# Nanobody variants against the Doc toxin

The target was Death on curing protein (Doc toxin) from Sphingomonadaceae.

Target sequence: MRIVQWTDPAKADLARIDEDLAAADTDYADRVGAAAIASGRFLADWLGAGPPIDADPTVHKWPVKATPYLLLYRVIDDTPHILRVRHAHEDWASDF

Starting nanobody, numbered sequentially along the chain: DVQLVESGGGSVQAGGSLRLSCAASGKTSSLEIMGWFRQAPGKEREGVAAGDVSNGKRYYADSVKGRFTVSLDNAENTVYLQMNSLKPEDTALYYCAAMLNDLRVKDPDSIFDYWGQGTQVTVSS

A model of the two together, with the target as the first chain:
């Protein structure tokens, strides 16, 4: 099975999202985290599924299913590297 | 729950064609992606092709681009895999899989929630 690499910033993003969501609904927070991880597994099956972002064509975006969050990732050695997990309505592109 | 039934597998000479079908039944209103995976003996299961029901996007493994086409019939909740220019390397058990548009994740190793039993494709040289 192809490996998915989660960078330290992406892990920190997940932790922040979990903390923020869990304040209101721990069950929803857990489900969002599980969906993010499963969405990363989808990218391991189809590496080029996400379109490139305008700011850096080596970075791709992919929605976390049934949530307003995006995975920002790069493909390195046939492995998706999850760079960030950001809300689609944030100014995430400025970080690239 | 969703049930998936594959059909259309068989044996064919290299260069030939086959068309696989997968019919989904049950609680299909949340279907978002239907796709095809394959597993050859002694190898890991790999993604082949998938289609997004809601926006029409299609995804393909590099090894099958230009030869295989995935299509969806939303009225029948059926996904098809048209396989052309078949090679012996395409020999495998082919599985249909479905992803629902909800936050339930049944398998931590896959976003696909439901799987068929598989249909064998054998390509002889």
């Amino acid at each position: 099975m192809r490996i998915v690499q989660w960078t330290d910033p992406a892990k920190a993003d997940l932790a922040r999202i979990d903390e923020d969501l869990a304040a209101a609904d721990t069950d929803y927070a857990d489900r969002v985290g599980a969906a993010a991880i499963a969405s990363g597994r989808f990218l391991a099956d189809w590496l080029g599924a996400g379109p490139p972002i305008d700011a850096d064509p080596t970075v791709h975006k992919w929605p976390v299913k049934a949530t307003p969050y995006l995975l920002l990732y790069r493909v390195i050695d046939d492995t998706p590297h999850i760079l960030r997990v950001r809300h689609a309505h944030e100014d995430w592109a400025s970080d690239f | 729950d969703v049930q998936l039934v594959e059909s259309g597998g068989g044996s064919v000479q290299a260069g030939g064609s086959l068309r696989l079908s997968c019919a989904a039944s049950g609680k299909t209103s949340s279907l978002e992606i239907m796709g095809w995976f394959r597993q050859a003996p002694g190898k890991e299961r790999e993604g082949v092709a998938a289609g997004d029901v809601s926006n029409g996007k299609r995804y393909y493994a590099d090894s099958v681009k230009g030869r295989f086409t995935v299509s969806l019939d939303n009225a029948e909740n059926t996904v098809y895999l048209q396989m052309n220019s078949l090679k012996p390397e395409d020999t495998a058990l082919y599985y249909c899989a479905a992803m629902l548009n909800d936050l339930r994740v049944k398998d931590p190793d896959s976003i696909f929630d439901y799987w068929g039993q598989g249909t064998q494709v054998t390509v002889s040289s």

All structures shown, and every gain, loss or tie reported, were computed rather than measured.

## L103F, D109Q and S110I

With L103F, D109Q and S110I, the nanobody was predicted to bind far worse. Its CDR3 residue L103 had packed against target Y28, R31 and A66, while D109 and S110 only grazed the target. A rigid ring may have crowded the leucine's site, but the variant had no reliable pose to confirm this.

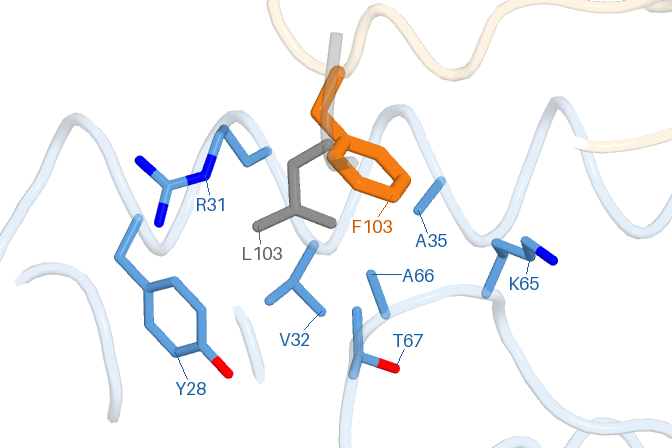
L103F near target Y28, R31 and A66, with the old side chain gray, the new one orange and target residues blue. Only one of the repeated predictions is pictured each time, with dashes for its possible hydrogen bonds; the discussion ignores those that don't recur across predictions.

## Y59L, I111R and D113Y

The Y59L, I111R and D113Y variant fell far below the running best in the predictions. In CDR2, Y59 had rested on target F42, W46, A49 and W62. In CDR3, I111 had packed on target A38, S39, F42 and K65, and D113 had formed a salt bridge with K65. Removing that acid while adding a positive charge nearby plausibly disfavored the lysine.

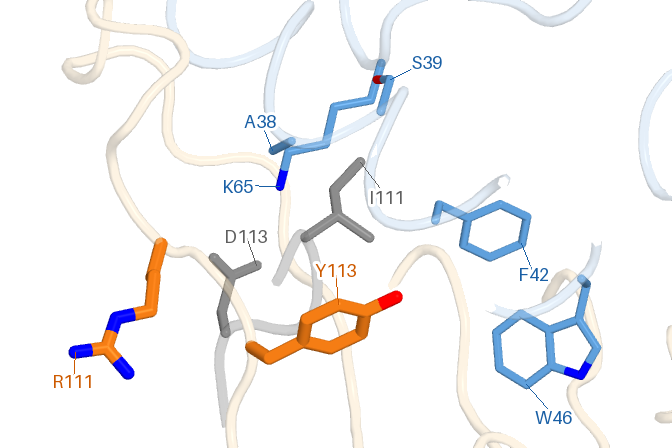
I111R and D113Y near target F42 and K65, laid onto the earlier pose.

## N101P, S110T and I111V

After N101P, S110T and I111V, the complex was expected to form far less readily. Binder N101 and S110 had only brushed target A66 and A38, respectively, and valine shortened a well-packed isoleucine. Proline may have distorted CDR3, though no dependable pose emerged.

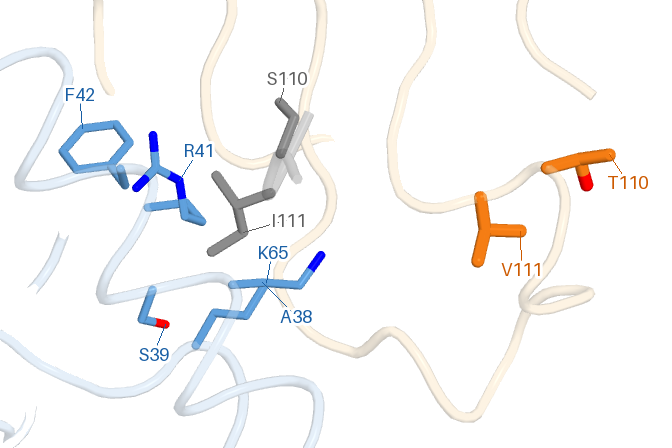
I111V and S110T near target A38, S39 and F42, laid onto the earlier pose.

## F112M and D113Y

Carrying F112M and D113Y, the modelled complex appeared far less stable than the running best. Binder F112 had packed against target F42 and W46, aromatic partners that a flexible methionine might suit less well. Tyrosine also removed the charge that paired with target K65, so either loss could have mattered.

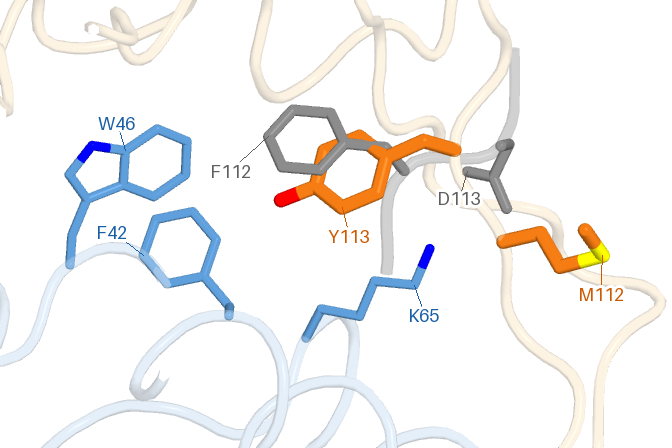
D113Y and F112M near target F42, W46 and K65, laid onto the earlier pose.

## I33V, Y59L and L100K

For the I33V, Y59L and L100K variant, predicted binding strength shrank sharply. CDR1 residue I33 and CDR2 residue Y59 had both touched target F42, and both became smaller. L100 had made a backbone hydrogen bond to target K65, where another lysine might have been repelled.

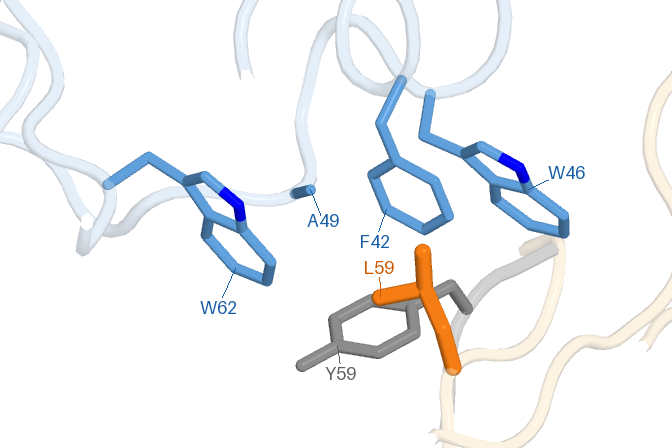
Y59L near target F42, W46, A49 and W62.

## D102E and F112Y

With D102E and F112Y, the nanobody was expected to bind far worse, although both mutations were conservative. Binder D102 had only skimmed target K65 and A66. Tyrosine added a hydroxyl to the ring that met target F42 and W46, and burying an unpaired polar group there could have been costly.

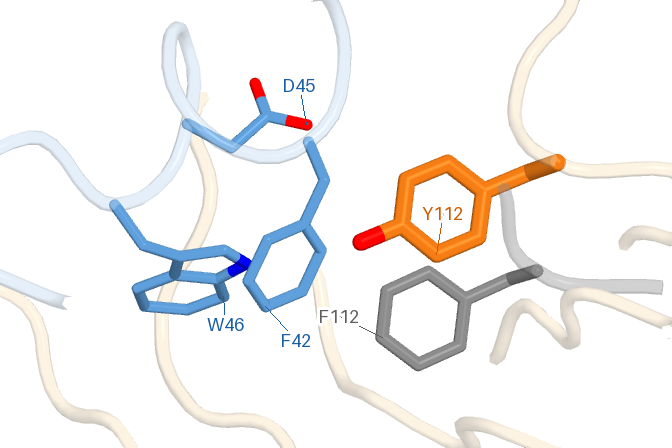
F112Y near target F42, D45 and W46.

## Y59I, M99E and S110L

The variant with Y59I, M99E and S110L greatly underperformed the running best in the modelling. Isoleucine took away the binder's ring beside target W46 and W62. M99, in CDR3, had packed against target K65. Glutamate offered that lysine an opposite charge, but the combination yielded no credible pose.

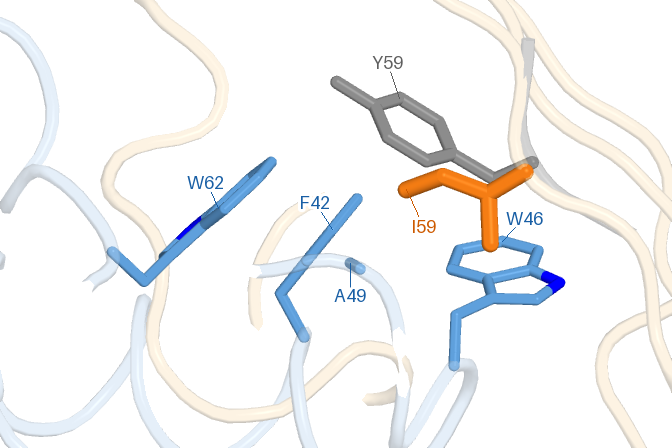
Y59I near target F42, W46, A49 and W62, laid onto the earlier pose.

## L103Y, D109K and I111V

Given L103Y, D109K and I111V, the complex was predicted to form much less readily. Another ring replaced the leucine beside target R31 and A66, and the binder's charge at 109 was reversed near target R41. Crowding and repulsion were both plausible, and neither could be separated from the trimming of I111.

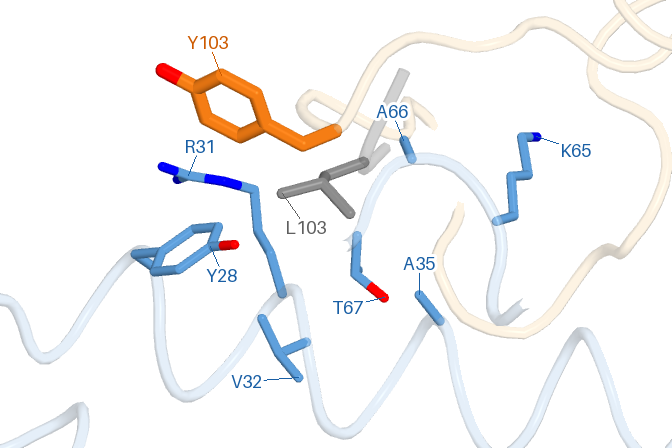
L103Y near target Y28, R31 and A66.

## L31I, N101P and I111V

Bearing L31I, N101P and I111V, the complex appeared much less stable in the predictions. CDR1 residue L31 had made no consistent target contact. The other two mutations, near target A66 and F42 respectively, had fared badly together before, which made them suspects without distinguishing between them.

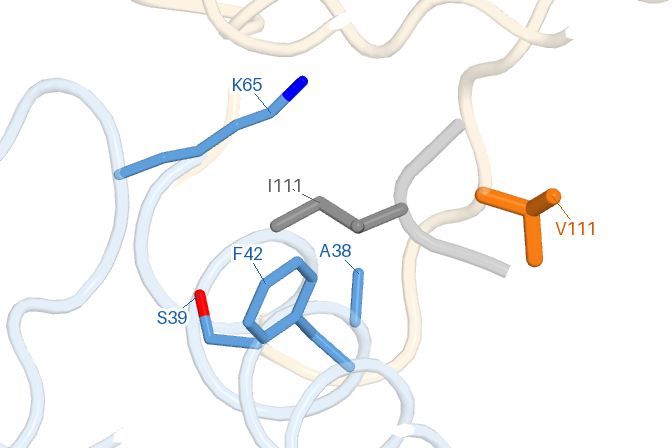
I111V near target A38, S39, F42 and K65, laid onto the earlier pose.

## I33M and D52R

For the I33M and D52R variant, predicted binding strength grew greatly, and it became the running best. M33 kept the packing on target F42, perhaps fitting better with its longer, flexible side chain. In CDR2, D52 had lacked a steady contact, whereas R52 just reached target W62.

Elsewhere, binder L103 gained a backbone hydrogen bond to target R31 and packing on T67, and binder K106 met target D30. Binder F37 lost target D45, V105 lost A34, and L100 lost its bond to K65. This mixed exchange did not clearly explain so large a gain.

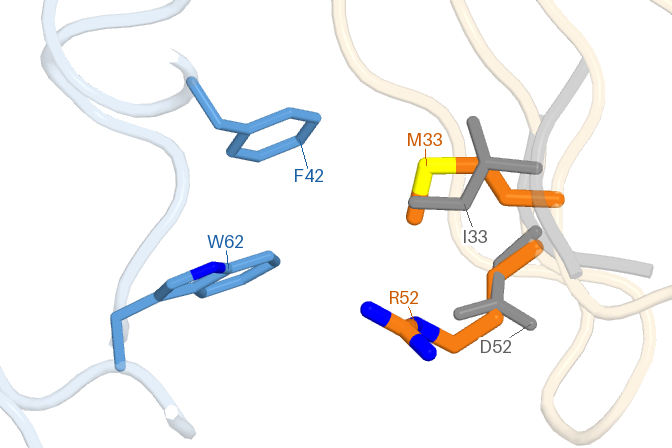
I33M and D52R near target F42 and W62.

## M99L, R104P and I111V

With M99L, R104P and I111V added, the nanobody was predicted to bind better, and these mutations were carried forward too. L99 still packed on target K65, and V111 preserved the isoleucine's contacts, including a backbone hydrogen bond to K65. Valine was therefore acceptable in this setting.

P104 packed against target R31, replacing the backbone hydrogen bond made by R104. Proline may have stiffened CDR3 while removing a positive charge near that target arginine. Binder L100 regained its bond to target K65, and V105 its contact with A34. However, Y59 left target F42, L103 lost Y28 and its bond to R31, and framework D62 approached the like-charged target D78.

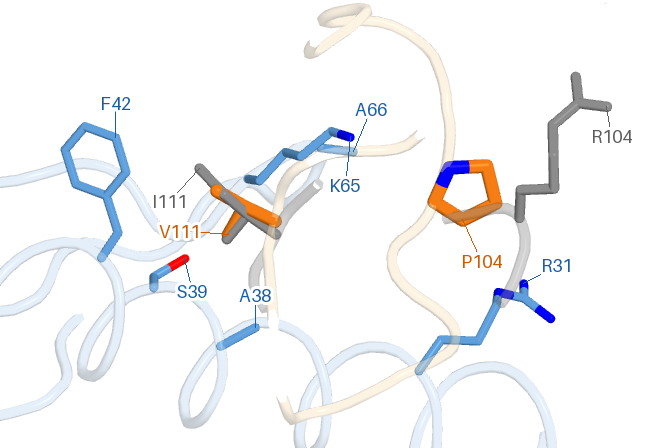
I111V and R104P near target R31, A38, F42 and K65.

## S54A, G56S and L100F

The S54A, G56S and L100F variant performed about like the running best in the modelling and was not kept. CDR2 positions 54 and 56 made no steady target contact before or after. F100 retained the bond to target K65, presumably because it relied on the backbone rather than the side chain.

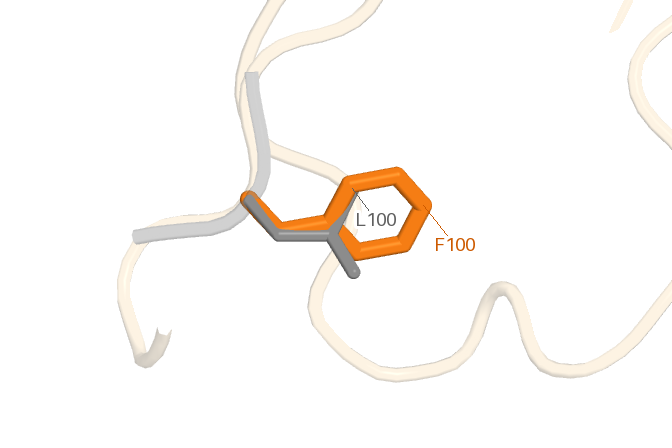
L100F, with no target residue close enough to be drawn.

## L100F, N101P and D107N

After L100F, N101P and D107N, the complex was expected to form far less readily. Since L100F had just been tolerated, suspicion fell on the others, although binder N101 and D107 had only grazed target A66 and A38. Proline may have bent the backbone next to the bond with target K65.

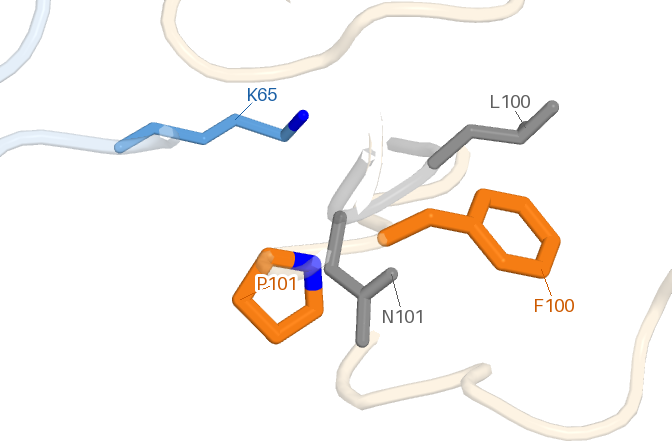
L100F and N101P near target K65.

## Y59I, L103F and F112I

Carrying Y59I, L103F and F112I, the modelled complex appeared far less stable. Binder Y59 and F112 had both packed on target W46, and swapping their flat rings for branched side chains probably weakened that cluster. L103 had by now been hydrogen-bonding to target K65 through its backbone, which a bulkier residue might have displaced.

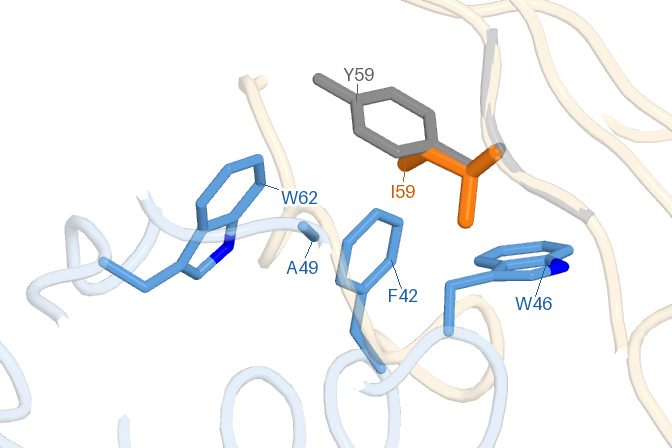
Y59I near target F42, W46, A49 and W62, laid onto the earlier pose.

## Y59M, D107E and D113S

For the Y59M, D107E and D113S variant, computed binding strength dropped steeply. Methionine removed the ring against target W46 and A49, and serine could not maintain the salt bridge to target K65. Either loss seemed a likelier cause than lengthening the peripheral binder D107.

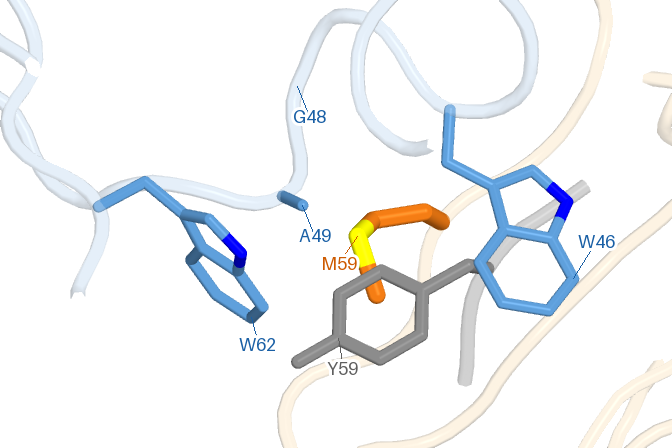
Y59M near target W46, A49 and W62.

## L99F, P108L and D109E

With L99F, P108L and D109E, the nanobody was predicted to bind far worse. In the running best, P108 packed on target helix residues A34 and I37, with backbone hydrogen bonds to A38 and R41, and D109 formed a salt bridge with R41. Losing proline's rigidity and lengthening the acid may have upset this geometry, while F99 added bulk beside target K65.

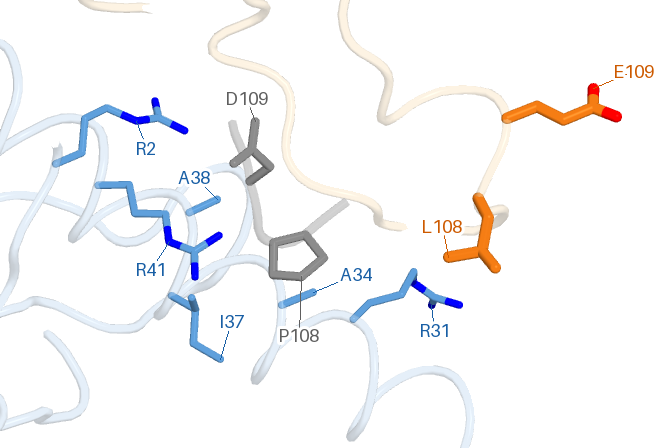
P108L and D109E near target A34, I37, A38 and R41, laid onto the earlier pose.

## L103F and P104L

The L103F and P104L variant ranked far beneath the running best in the predictions. Binder L103 had bonded to target K65, and P104 had rested on target R31. A larger side chain beside a loosened backbone may have reshaped the loop, but no convincing pose was available to check.

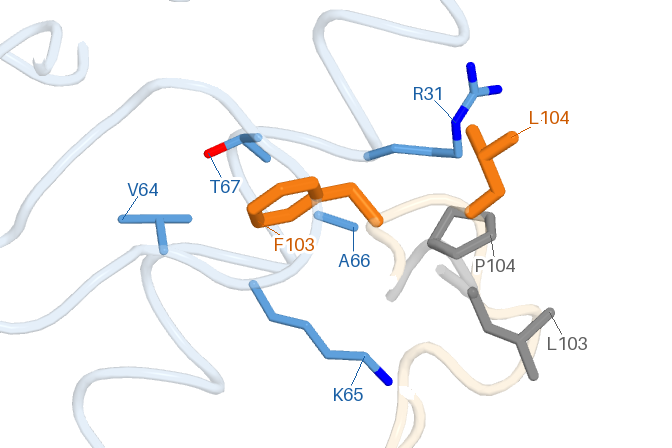
L103F and P104L near target R31, K65 and A66, laid onto the earlier pose.

## R52E, S110N and V111P

Given R52E, S110N and V111P, the complex was predicted to form less readily. E52 still grazed target W62 despite the charge reversal, and N110 brushed target D45 as well as A38. P111 kept the backbone bond to target K65 and packing on A38 and F42, but lost packing on S39 and K65, which may have contributed.

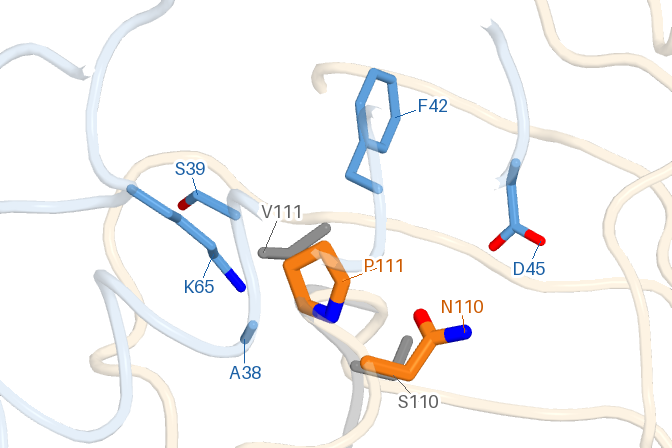
V111P and S110N near target A38, S39, F42, D45 and K65.

## The best design and what the target favors

The best design carried I33M, D52R, M99L, R104P and I111V. Its interface was confidently modelled, and it was predicted to bind far better than the starting nanobody.

Final sequence: DVQLVESGGGSVQAGGSLRLSCAASGKTSSLEMMGWFRQAPGKEREGVAAGRVSNGKRYYADSVKGRFTVSLDNAENTVYLQMNSLKPEDTALYYCAALLNDLPVKDPDSVFDYWGQGTQVTVSS

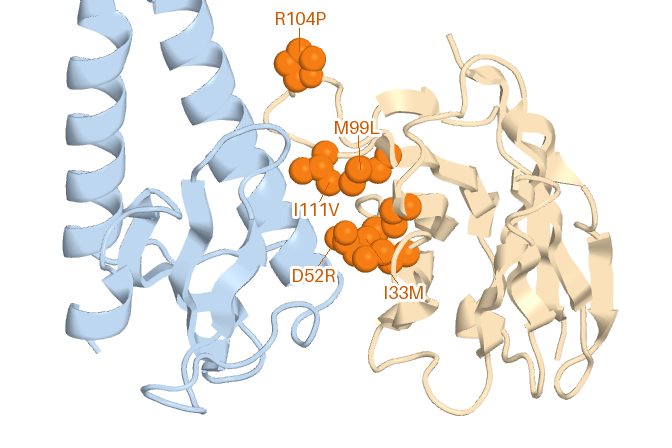
The final complex, with the target pale blue, the binder pale orange and the mutated side chains as orange spheres.

The predictions favored hydrophobic cover for target F42 and W46: methionine at binder position 33, valine at 111, and the aromatic rings of F37, Y59 and F112. Along the target helix, they favored compact P104, V105 and P108 against R31, A34, A35 and I37. Target K65 was held by packing from binder L99, the backbones of 100, 103 and 111, and the charge of D113, while binder D109 paired with target R41. Arginine at 52 arrived with the largest gain, though its own contribution was unclear.

Binder positions 54, 56 and 100 tolerated the mutations made there together. The predictions argued against replacing Y59, F112 or D113, putting a ring at 103 or proline at 101, and disturbing P108 or D109. Because every variant combined mutations, these cautions remain inferences, and I111V showed that a mutation found in several poor variants could still belong in the best design.